Designing a minibinder against CcmA

The target is the cell shape determination protein CcmA from Candidatus Uhrbacteria, possibly a single domain of it: MSFKGKGGQGETIIAEGVKVEGNFTSDGNVLIDGAVSGSVAASGDVTIGERAMIDADLSANNAIISGEVKGNVRIGERLELTSSARVKGDVEAQTILMAPGCRLNGKVTMPDGVLAIETPKHNKGSIVA

The starting binder has 63 residues: SLSDRPKIPYKFELPNATLVFEIPKGAKLEEINKIPKKLEGEITAEVFKEARRLIKEEIKKLQ

Computed backbone of the complex, before any changes:
């Protein structure tokens, strides 16, 4: 199941100055530079720009967050928080990349897709070392 | 400040969504990204695209 790169996807841009209240859904990739409250659900990748203000639960396959998110973030694969990212809420993603300077205030869960028989719960919280 | 300019309010009913925006008098088409706009309801990419089209049309009518 190969996903399209950037070209040819239903790319949607919610520009600065746009405010969405309610449920925003997309079956493609989304770039958000405006404001959203309620929920955001994309089947593809979501990019939250530096000026974006999201007061919503966010779900996507992959995400890059550079702006403000107040709400829970559920990402199917990779989540990247850039240095300007501010997230207040719980985060769930398989892989999380956090750049220096980002702020995340909430629980972080990386679902275990494999039952680990060696259960090396060595030292929890290794994602923030 | 632009906050002192009279603003013309608009409200459009879209499928499963409501579009509300205010166009300051004298606004030009190139200022569309500065027009405050709100979408409420079930917002898809198609709804967002239609909203932008409607705002552009109303700006043109005021030109």
């Amino acid at each position: 199941m190969s996903f399209k790169g950037k070209g040819g996807q239903g790319e949607t841009i919610i520009a600065e100055g746009v405010k969405v209240e309610g449920n925003f859904t997309s079956d493609g990739n989304v770039l958000i530079d405006g404001a959203v409250s309620g929920s955001v659900a994309a089947s593809g990748d979501v990019t939250i720009g530096e000026r974006a203000m999201i007061d919503a639960d966010l779900s996507a396959n992959n995400a890059i967050i550079s702006g403000e998110v107040k709400g829970n973030v559920r990402i199917g694969e990779r989540l990247e928080l850039t240095s300007s990212a501010r997230v207040k809420g719980d985060v769930e993603a398989q892989t999380i990349l956090m750049a220096p300077g980002c702020r995340l205030n909430g629980k972080v869960t990386m679902p275990d897709g494999v039952l680990a028989i060696e259960t090396p719960k060595h030292n929890k919280g290794s994602i923030v070392a | 400040s632009l906050s002192d300019r009279p603003k013309i309010p608009y409200k459009f009913e879209l499928p499963n969504a409501t579009l509300v925006f205010e166009i300051p008098k004298g606004a030009k088409l190139e200022e569309i990204n500065k027009i405050p706009k709100k979408l409420e309801g079930e917002i898809t990419a198609e709804v967002f695209k239609e909203a932008r089209r409607l705002i552009k049309e109303e700006i043109k009518k005021l030109q």

The site spans target residues Thr12 to Thr25, mostly in strands. Binder residues Lys37, Leu39, Gly41 and Ile43 run alongside it, forming backbone hydrogen bonds with target Gly17, Lys19, Glu21, Asn23 and Thr25, while the binder's second helix rests against target Thr12, Ile13, Ile14 and Val18.

All structures and binding changes here are computed predictions, not measurements. Each trial changes the best binder so far, the incumbent, and is compared with it.

1. Is it true that Glu40→Tyr with Glu42→Tyr would leave predicted binding unaffected? No, it drops sharply, and the model cannot place the variant reliably. Binder Glu40, in the third strand, lies against the like charge of target Glu21, while Glu42, in the following loop, hydrogen-bonds to target Asn23. Two aromatic rings may be too bulky for this polar stretch, though neither can be blamed alone.

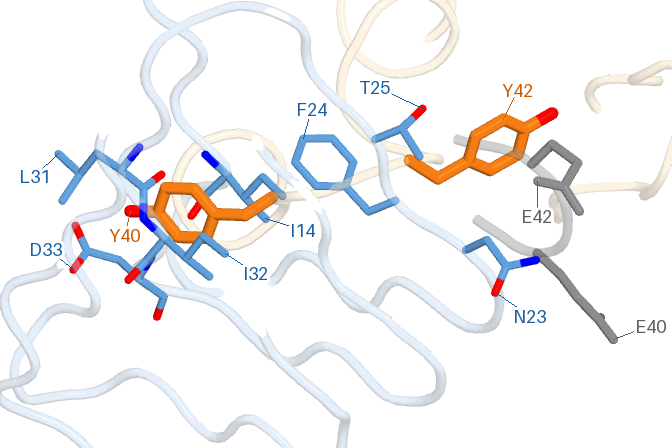
Glu40→Tyr and Glu42→Tyr are overlaid on the incumbent's pose with target Asn23, Phe24 and Thr25, with old side chains gray, new ones orange and target residues blue. Only one of the repeated predictions is pictured each time, with dashes for its possible hydrogen bonds; only those that persist from model to model count as bonds in the text.

2. If we swap in Glu42→Asp, does the modelled binder hold the target any differently? Yes, it loses hold, and its position becomes uncertain. Aspartate keeps the charge but is one carbon shorter. In this design, that may make it harder to reach target Asn23, which the glutamate both hydrogen-bonds to and leans on.

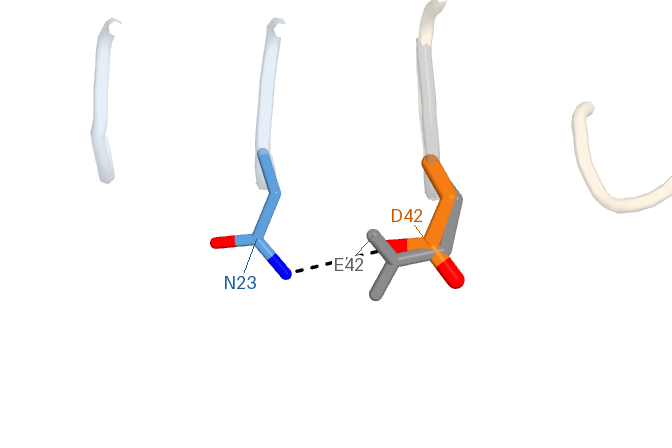
Glu42→Asp is shown with target Asn23.

3. Does Ala45→Gln strengthen or weaken the predicted complex? It weakens it, leaving no dependable binding arrangement. Binder Ala45 sits in the second helix with its methyl group against target Thr12. A long, polar glutamine may not fit where the helix comes so close.

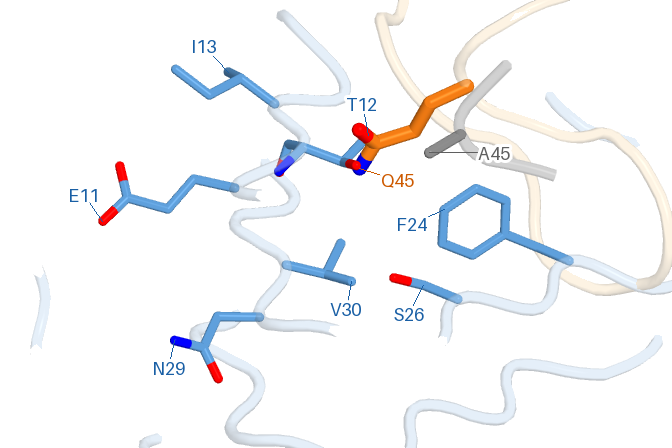
Ala45→Gln is overlaid on the incumbent's pose with target Thr12, Ile13 and Phe24.

4. Do Lys38→Arg, Leu39→Asn and Gly41→Thr together damage the interface? Yes, predicted binding suffers badly, and no convincing complex forms. Binder Lys38 makes a salt bridge with target Glu21, and Leu39 and Gly41 bond to the target's backbone from Lys19 to Asn23. Arginine keeps the charge, but asparagine is a poor strand former and threonine restricts a backbone that glycine leaves flexible. Either could upset the pairing.

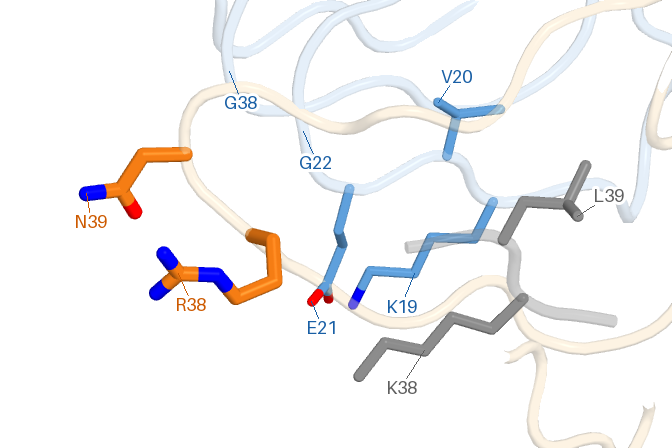
Lys38→Arg and Leu39→Asn are overlaid on the incumbent's pose with target Lys19, Val20 and Glu21.

5. Does the variant with Ile35→Arg and Ile43→Val retain less predicted affinity than the incumbent? Yes, much less, and its placement is unresolved. Binder Ile35, in a loop, only grazes target Gly17, whereas Ile43 nestles against target Val20 and Phe24. Valine may underfill that hydrophobic spot, or a charge at position 35 may disturb the binder itself.

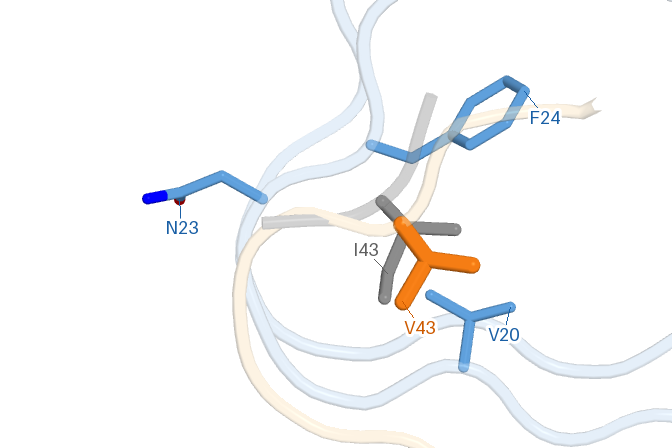
Ile43→Val is overlaid on the incumbent's pose with target Val20, Asn23 and Phe24.

6. Is the variant with Leu39→Lys, Glu40→Lys and Ala45→Pro a weaker or stronger partner? Far weaker, the prediction suggests, with no trustworthy fit. A lysine at binder position 40 could in principle attract target Glu21. However, the variant also puts a charge at Leu39, which pairs with the target's backbone, and a rigid proline where the helix meets target Thr12. Their separate effects are unknown.

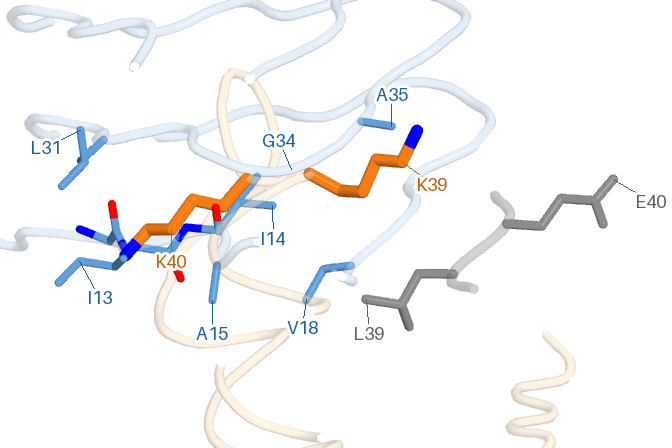
Leu39→Lys and Glu40→Lys are overlaid on the incumbent's pose with target Ile13, Ile14 and Val18.

7. Would Ile35→Leu, Lys38→Tyr and Phe48→Ile leave computed binding unaffected? No, it drops, and the docking is doubtful. The swap at the peripheral binder position 35 is chemically mild. Tyrosine cannot reproduce the salt bridge from Lys38 to target Glu21, and isoleucine puts a β-branched side chain in the helix where Phe48 covers target Ile13, Ile14 and Val18. Either might account for the loss.

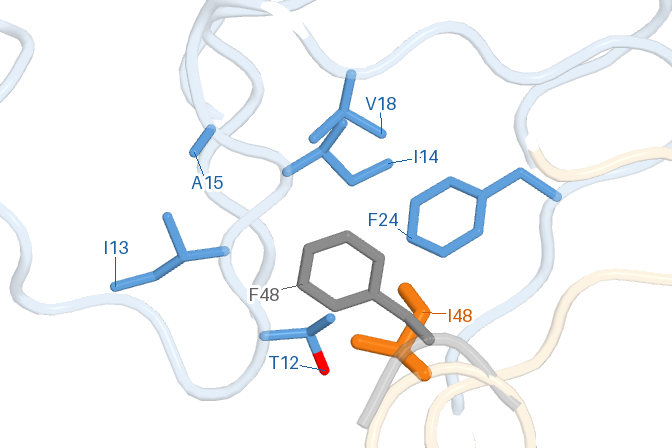
Phe48→Ile is shown with target Ile13, Ile14, Val18 and Phe24.

8. With Leu14→Gly, Lys37→Ile and Lys56→Glu, does the modelled binder hold on any differently? Yes, it holds far less well and finds no settled position. Binder Lys37 bonds through its backbone to target Gly17 and Lys19 and rests on Val18. Binder Leu14, in the first strand, and Lys56, in the second helix, have no lasting target contact, so any harm from changing them probably acts through the binder's fold.

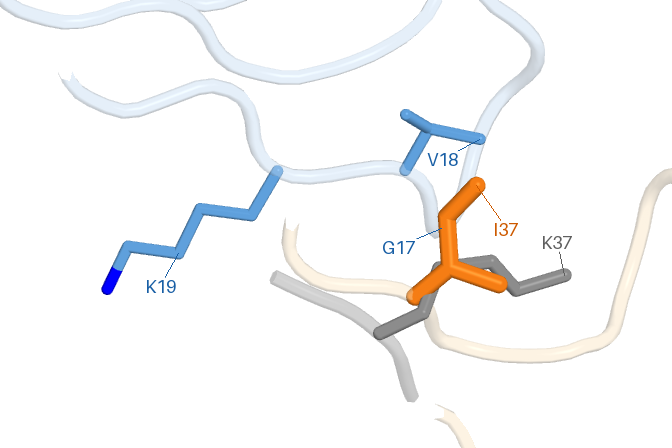
Lys37→Ile is shown with target Gly17, Val18 and Lys19.

9. Do Lys38→Tyr, Ile43→Ser and Thr44→His strengthen or weaken the predicted complex? They weaken it greatly, and the arrangement becomes unreliable. The binder gives up the charge that pairs with target Glu21 and sets a small, polar serine against target Val20 and Phe24. Both are plausible costs. Binder Thr44 only brushes target Phe24 and Thr25, and the part histidine plays there is unclear.

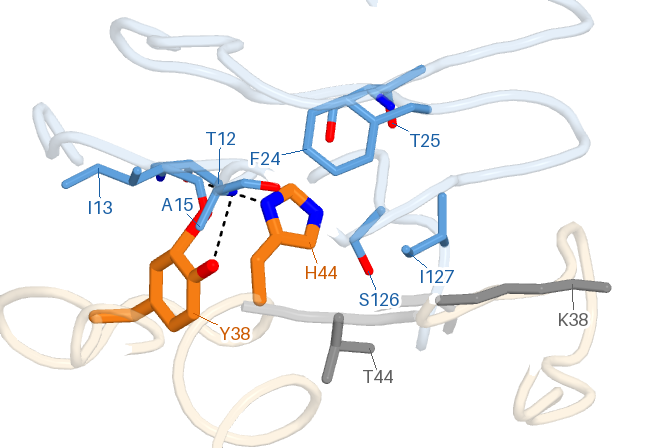
Thr44→His and Lys38→Tyr are shown with target Thr12, Phe24 and Thr25.

10. Does Glu40→Ser damage the interface? No, it benefits predicted binding, and this variant becomes the incumbent. Binder Glu40 presses a negative charge against target Glu21, whereas the small, neutral serine hardly reaches that residue. Relief of the repulsion is the likely reason, and it appears to be worth more than the lost packing.

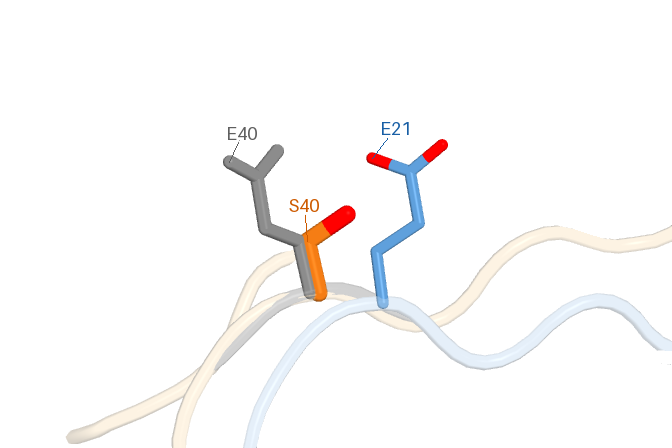
Glu40→Ser is shown with target Glu21.

11. Does the variant with Ser40→Leu and Ala45→Val retain less predicted affinity than the incumbent? Yes, far less, with no credible placement. Binder Ser40 lightly touches target Glu21, and Ala45 now just skims target Thr12 and Thr25. Leucine brings greasy bulk beside a charge, and valine is wider than alanine and less suited to a helix. One or both positions may need to stay small.

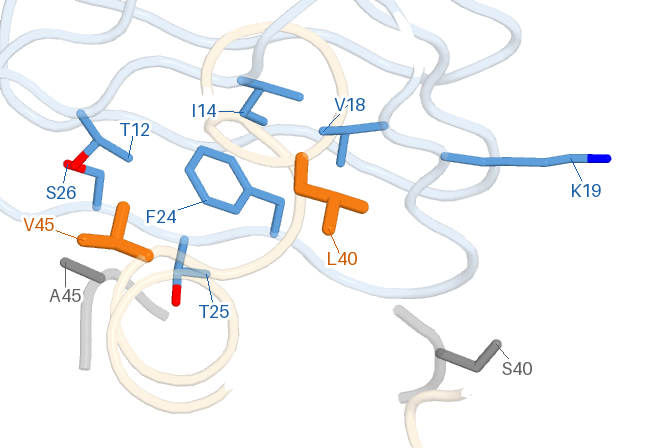
Ala45→Val and Ser40→Leu are overlaid on the incumbent's pose with target Thr12, Lys19, Phe24 and Thr25.

12. With Ser40 in place, does Glu42→Asp make a weaker or stronger partner? Neither, by the prediction, so the incumbent stays. The aspartate keeps the hydrogen bond to target Asn23, though it no longer packs against it. The same change hurts in trial 2, so its effect depends on context. Perhaps an interface relieved of the nearby repulsion can better afford the shorter side chain.

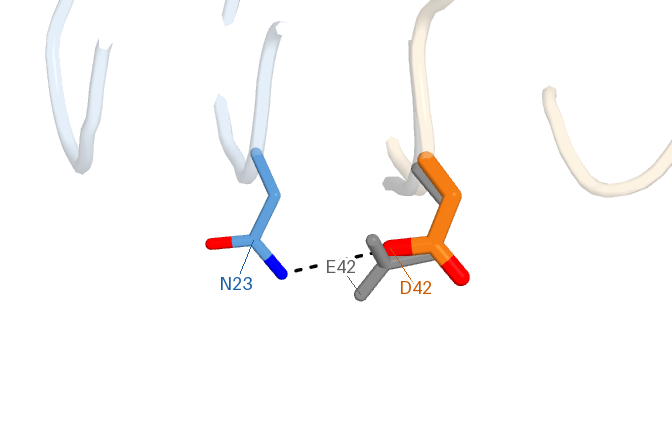
Glu42→Asp is shown beside target Asn23.

13. Is it true that Ile43→Phe would leave predicted binding unaffected? No, it falls steeply, and the model cannot settle on a complex. Binder Ile43 fits against target Val20 and Phe24 while its backbone bonds to Asn23 and Thr25. Phenylalanine is also hydrophobic, so shape seems to matter: its ring may pry the backbones apart. Together with the valine and serine variants, this suggests a snug site.

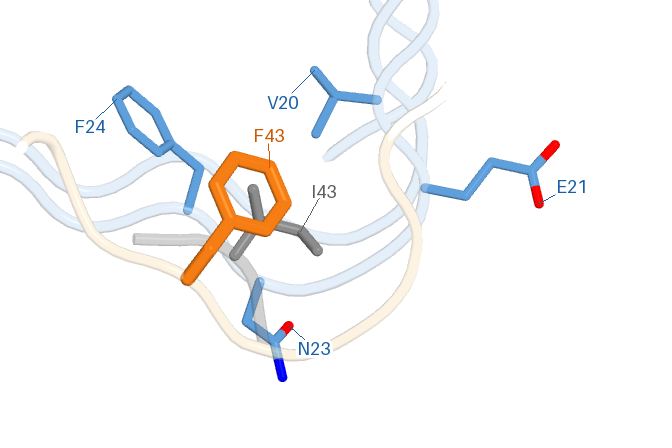
Ile43→Phe is shown with target Val20, Asn23 and Phe24.

14. If we swap in Pro36→Ser and Leu39→Tyr, does the modelled binder hold on any differently? Yes, it loses much of its hold, and where it sits is unclear. Binder Pro36 lies in the loop leading into the third strand, just touching target Gly17, and Leu39 pairs with target Lys19 and Glu21. Serine may loosen that approach, or tyrosine may crowd the strand.

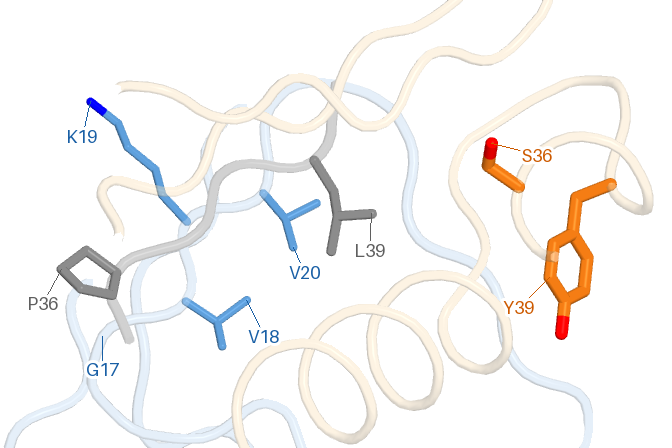
Leu39→Tyr and Pro36→Ser are overlaid on the incumbent's pose with target Gly17, Val18, Lys19 and Val20.

15. Do Asn33→Arg and Lys37→Phe strengthen or weaken the predicted complex? They strengthen it, and both are carried forward. Binder position 33, in the first helix, loses its faint contact with target Glu16. Phe37 keeps the backbone bonds to target Gly17 and Lys19 and still lies on Val18, which an aromatic ring may suit better than lysine. Binder Pro36 also settles onto target Gly17, although the salt bridge from Lys38 to target Glu21 disappears. The gain belongs to the pair of changes.

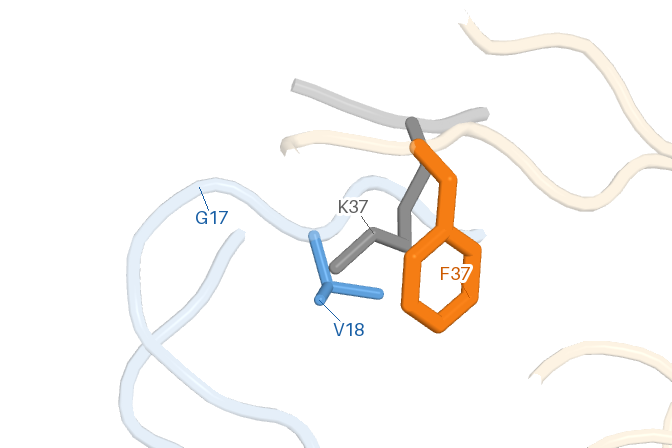
Lys37→Phe is shown with target Gly17 and Val18.

16. Does Glu42→Leu damage the interface? Yes, predicted binding suffers severely, and no reliable arrangement remains. Leucine's side chain cannot hydrogen-bond to target Asn23. Since aspartate keeps that bond and is tolerated in trial 12, the polar group seems to matter more than the exact length.

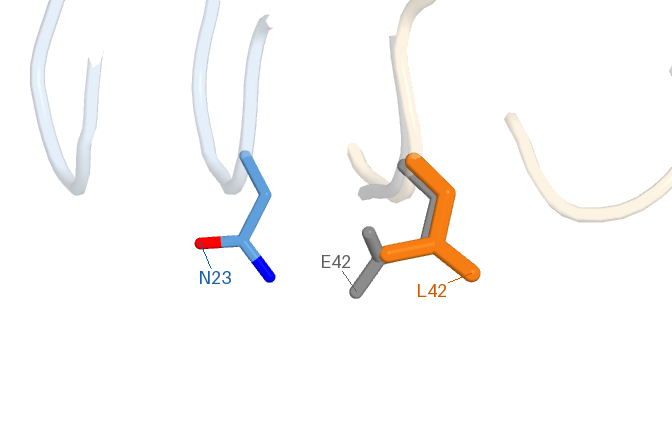
Glu42→Leu is shown with target Asn23.

17. Does the variant with Arg33→Asp, Phe37→Tyr and Phe48→Leu retain less predicted affinity than the incumbent? No, it holds more and takes over as the incumbent. Binder position 33 has no steady target contact with either charge, and Tyr37 keeps the contacts of Phe37. In the incumbent, Phe48 spreads over target Thr12, Ile14, Val18, Val20 and Phe24, while Leu48 keeps just Ile14 and Phe24. Meanwhile binder Lys38 regains its salt bridge to target Glu21, and Ala45 packs against target Thr12. The smaller leucine may let the helix seat better, but no single change can take the credit.

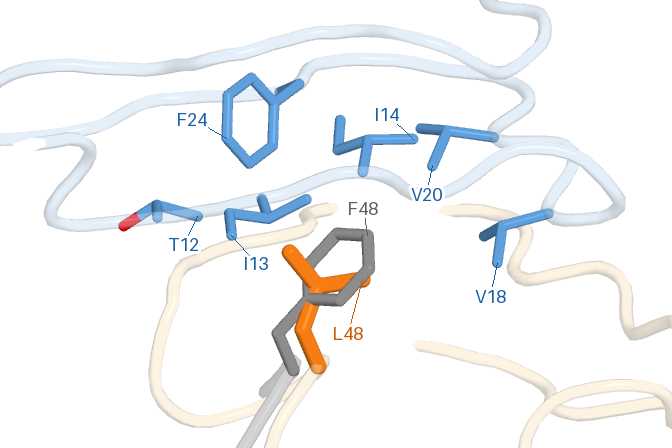
Phe48→Leu is shown with target Thr12, Ile14, Val18, Val20 and Phe24.

The best design overall carries Asn33→Asp, Lys37→Tyr, Glu40→Ser and Phe48→Leu, and is predicted to bind far better than the start, with a confidently modelled interface: SLSDRPKIPYKFELPNATLVFEIPKGAKLEEIDKIPYKLSGEITAEVLKEARRLIKEEIKKLQ

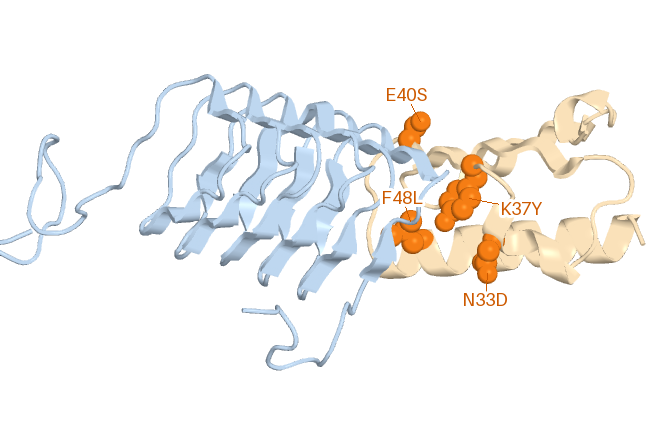
The final complex has the target in pale blue and the binder in pale orange, with side chains that differ from the start as orange spheres.

The predictions favor a binder that pairs its backbone with the target from Gly17 to Thr25, through binder positions 37, 39, 41 and 43. Along that stretch, the best design has an aromatic residue at 37 over target Val18, a lysine at 38 to meet target Glu21, and Leu39 and Gly41 intact, although these positions are only tested alongside other changes. Single changes give firmer support to a small, neutral residue at 40, a hydrogen-bonding side chain at 42 for target Asn23, with glutamate the safer choice, and isoleucine at 43 against target Val20 and Phe24. In the helix, the predictions favor alanine at 45 beside target Thr12 and accommodate leucine at 48 on target Ile14 and Phe24. They argue against a negative charge facing target Glu21, a purely hydrophobic side chain at 42, and extra bulk at 43 or 45.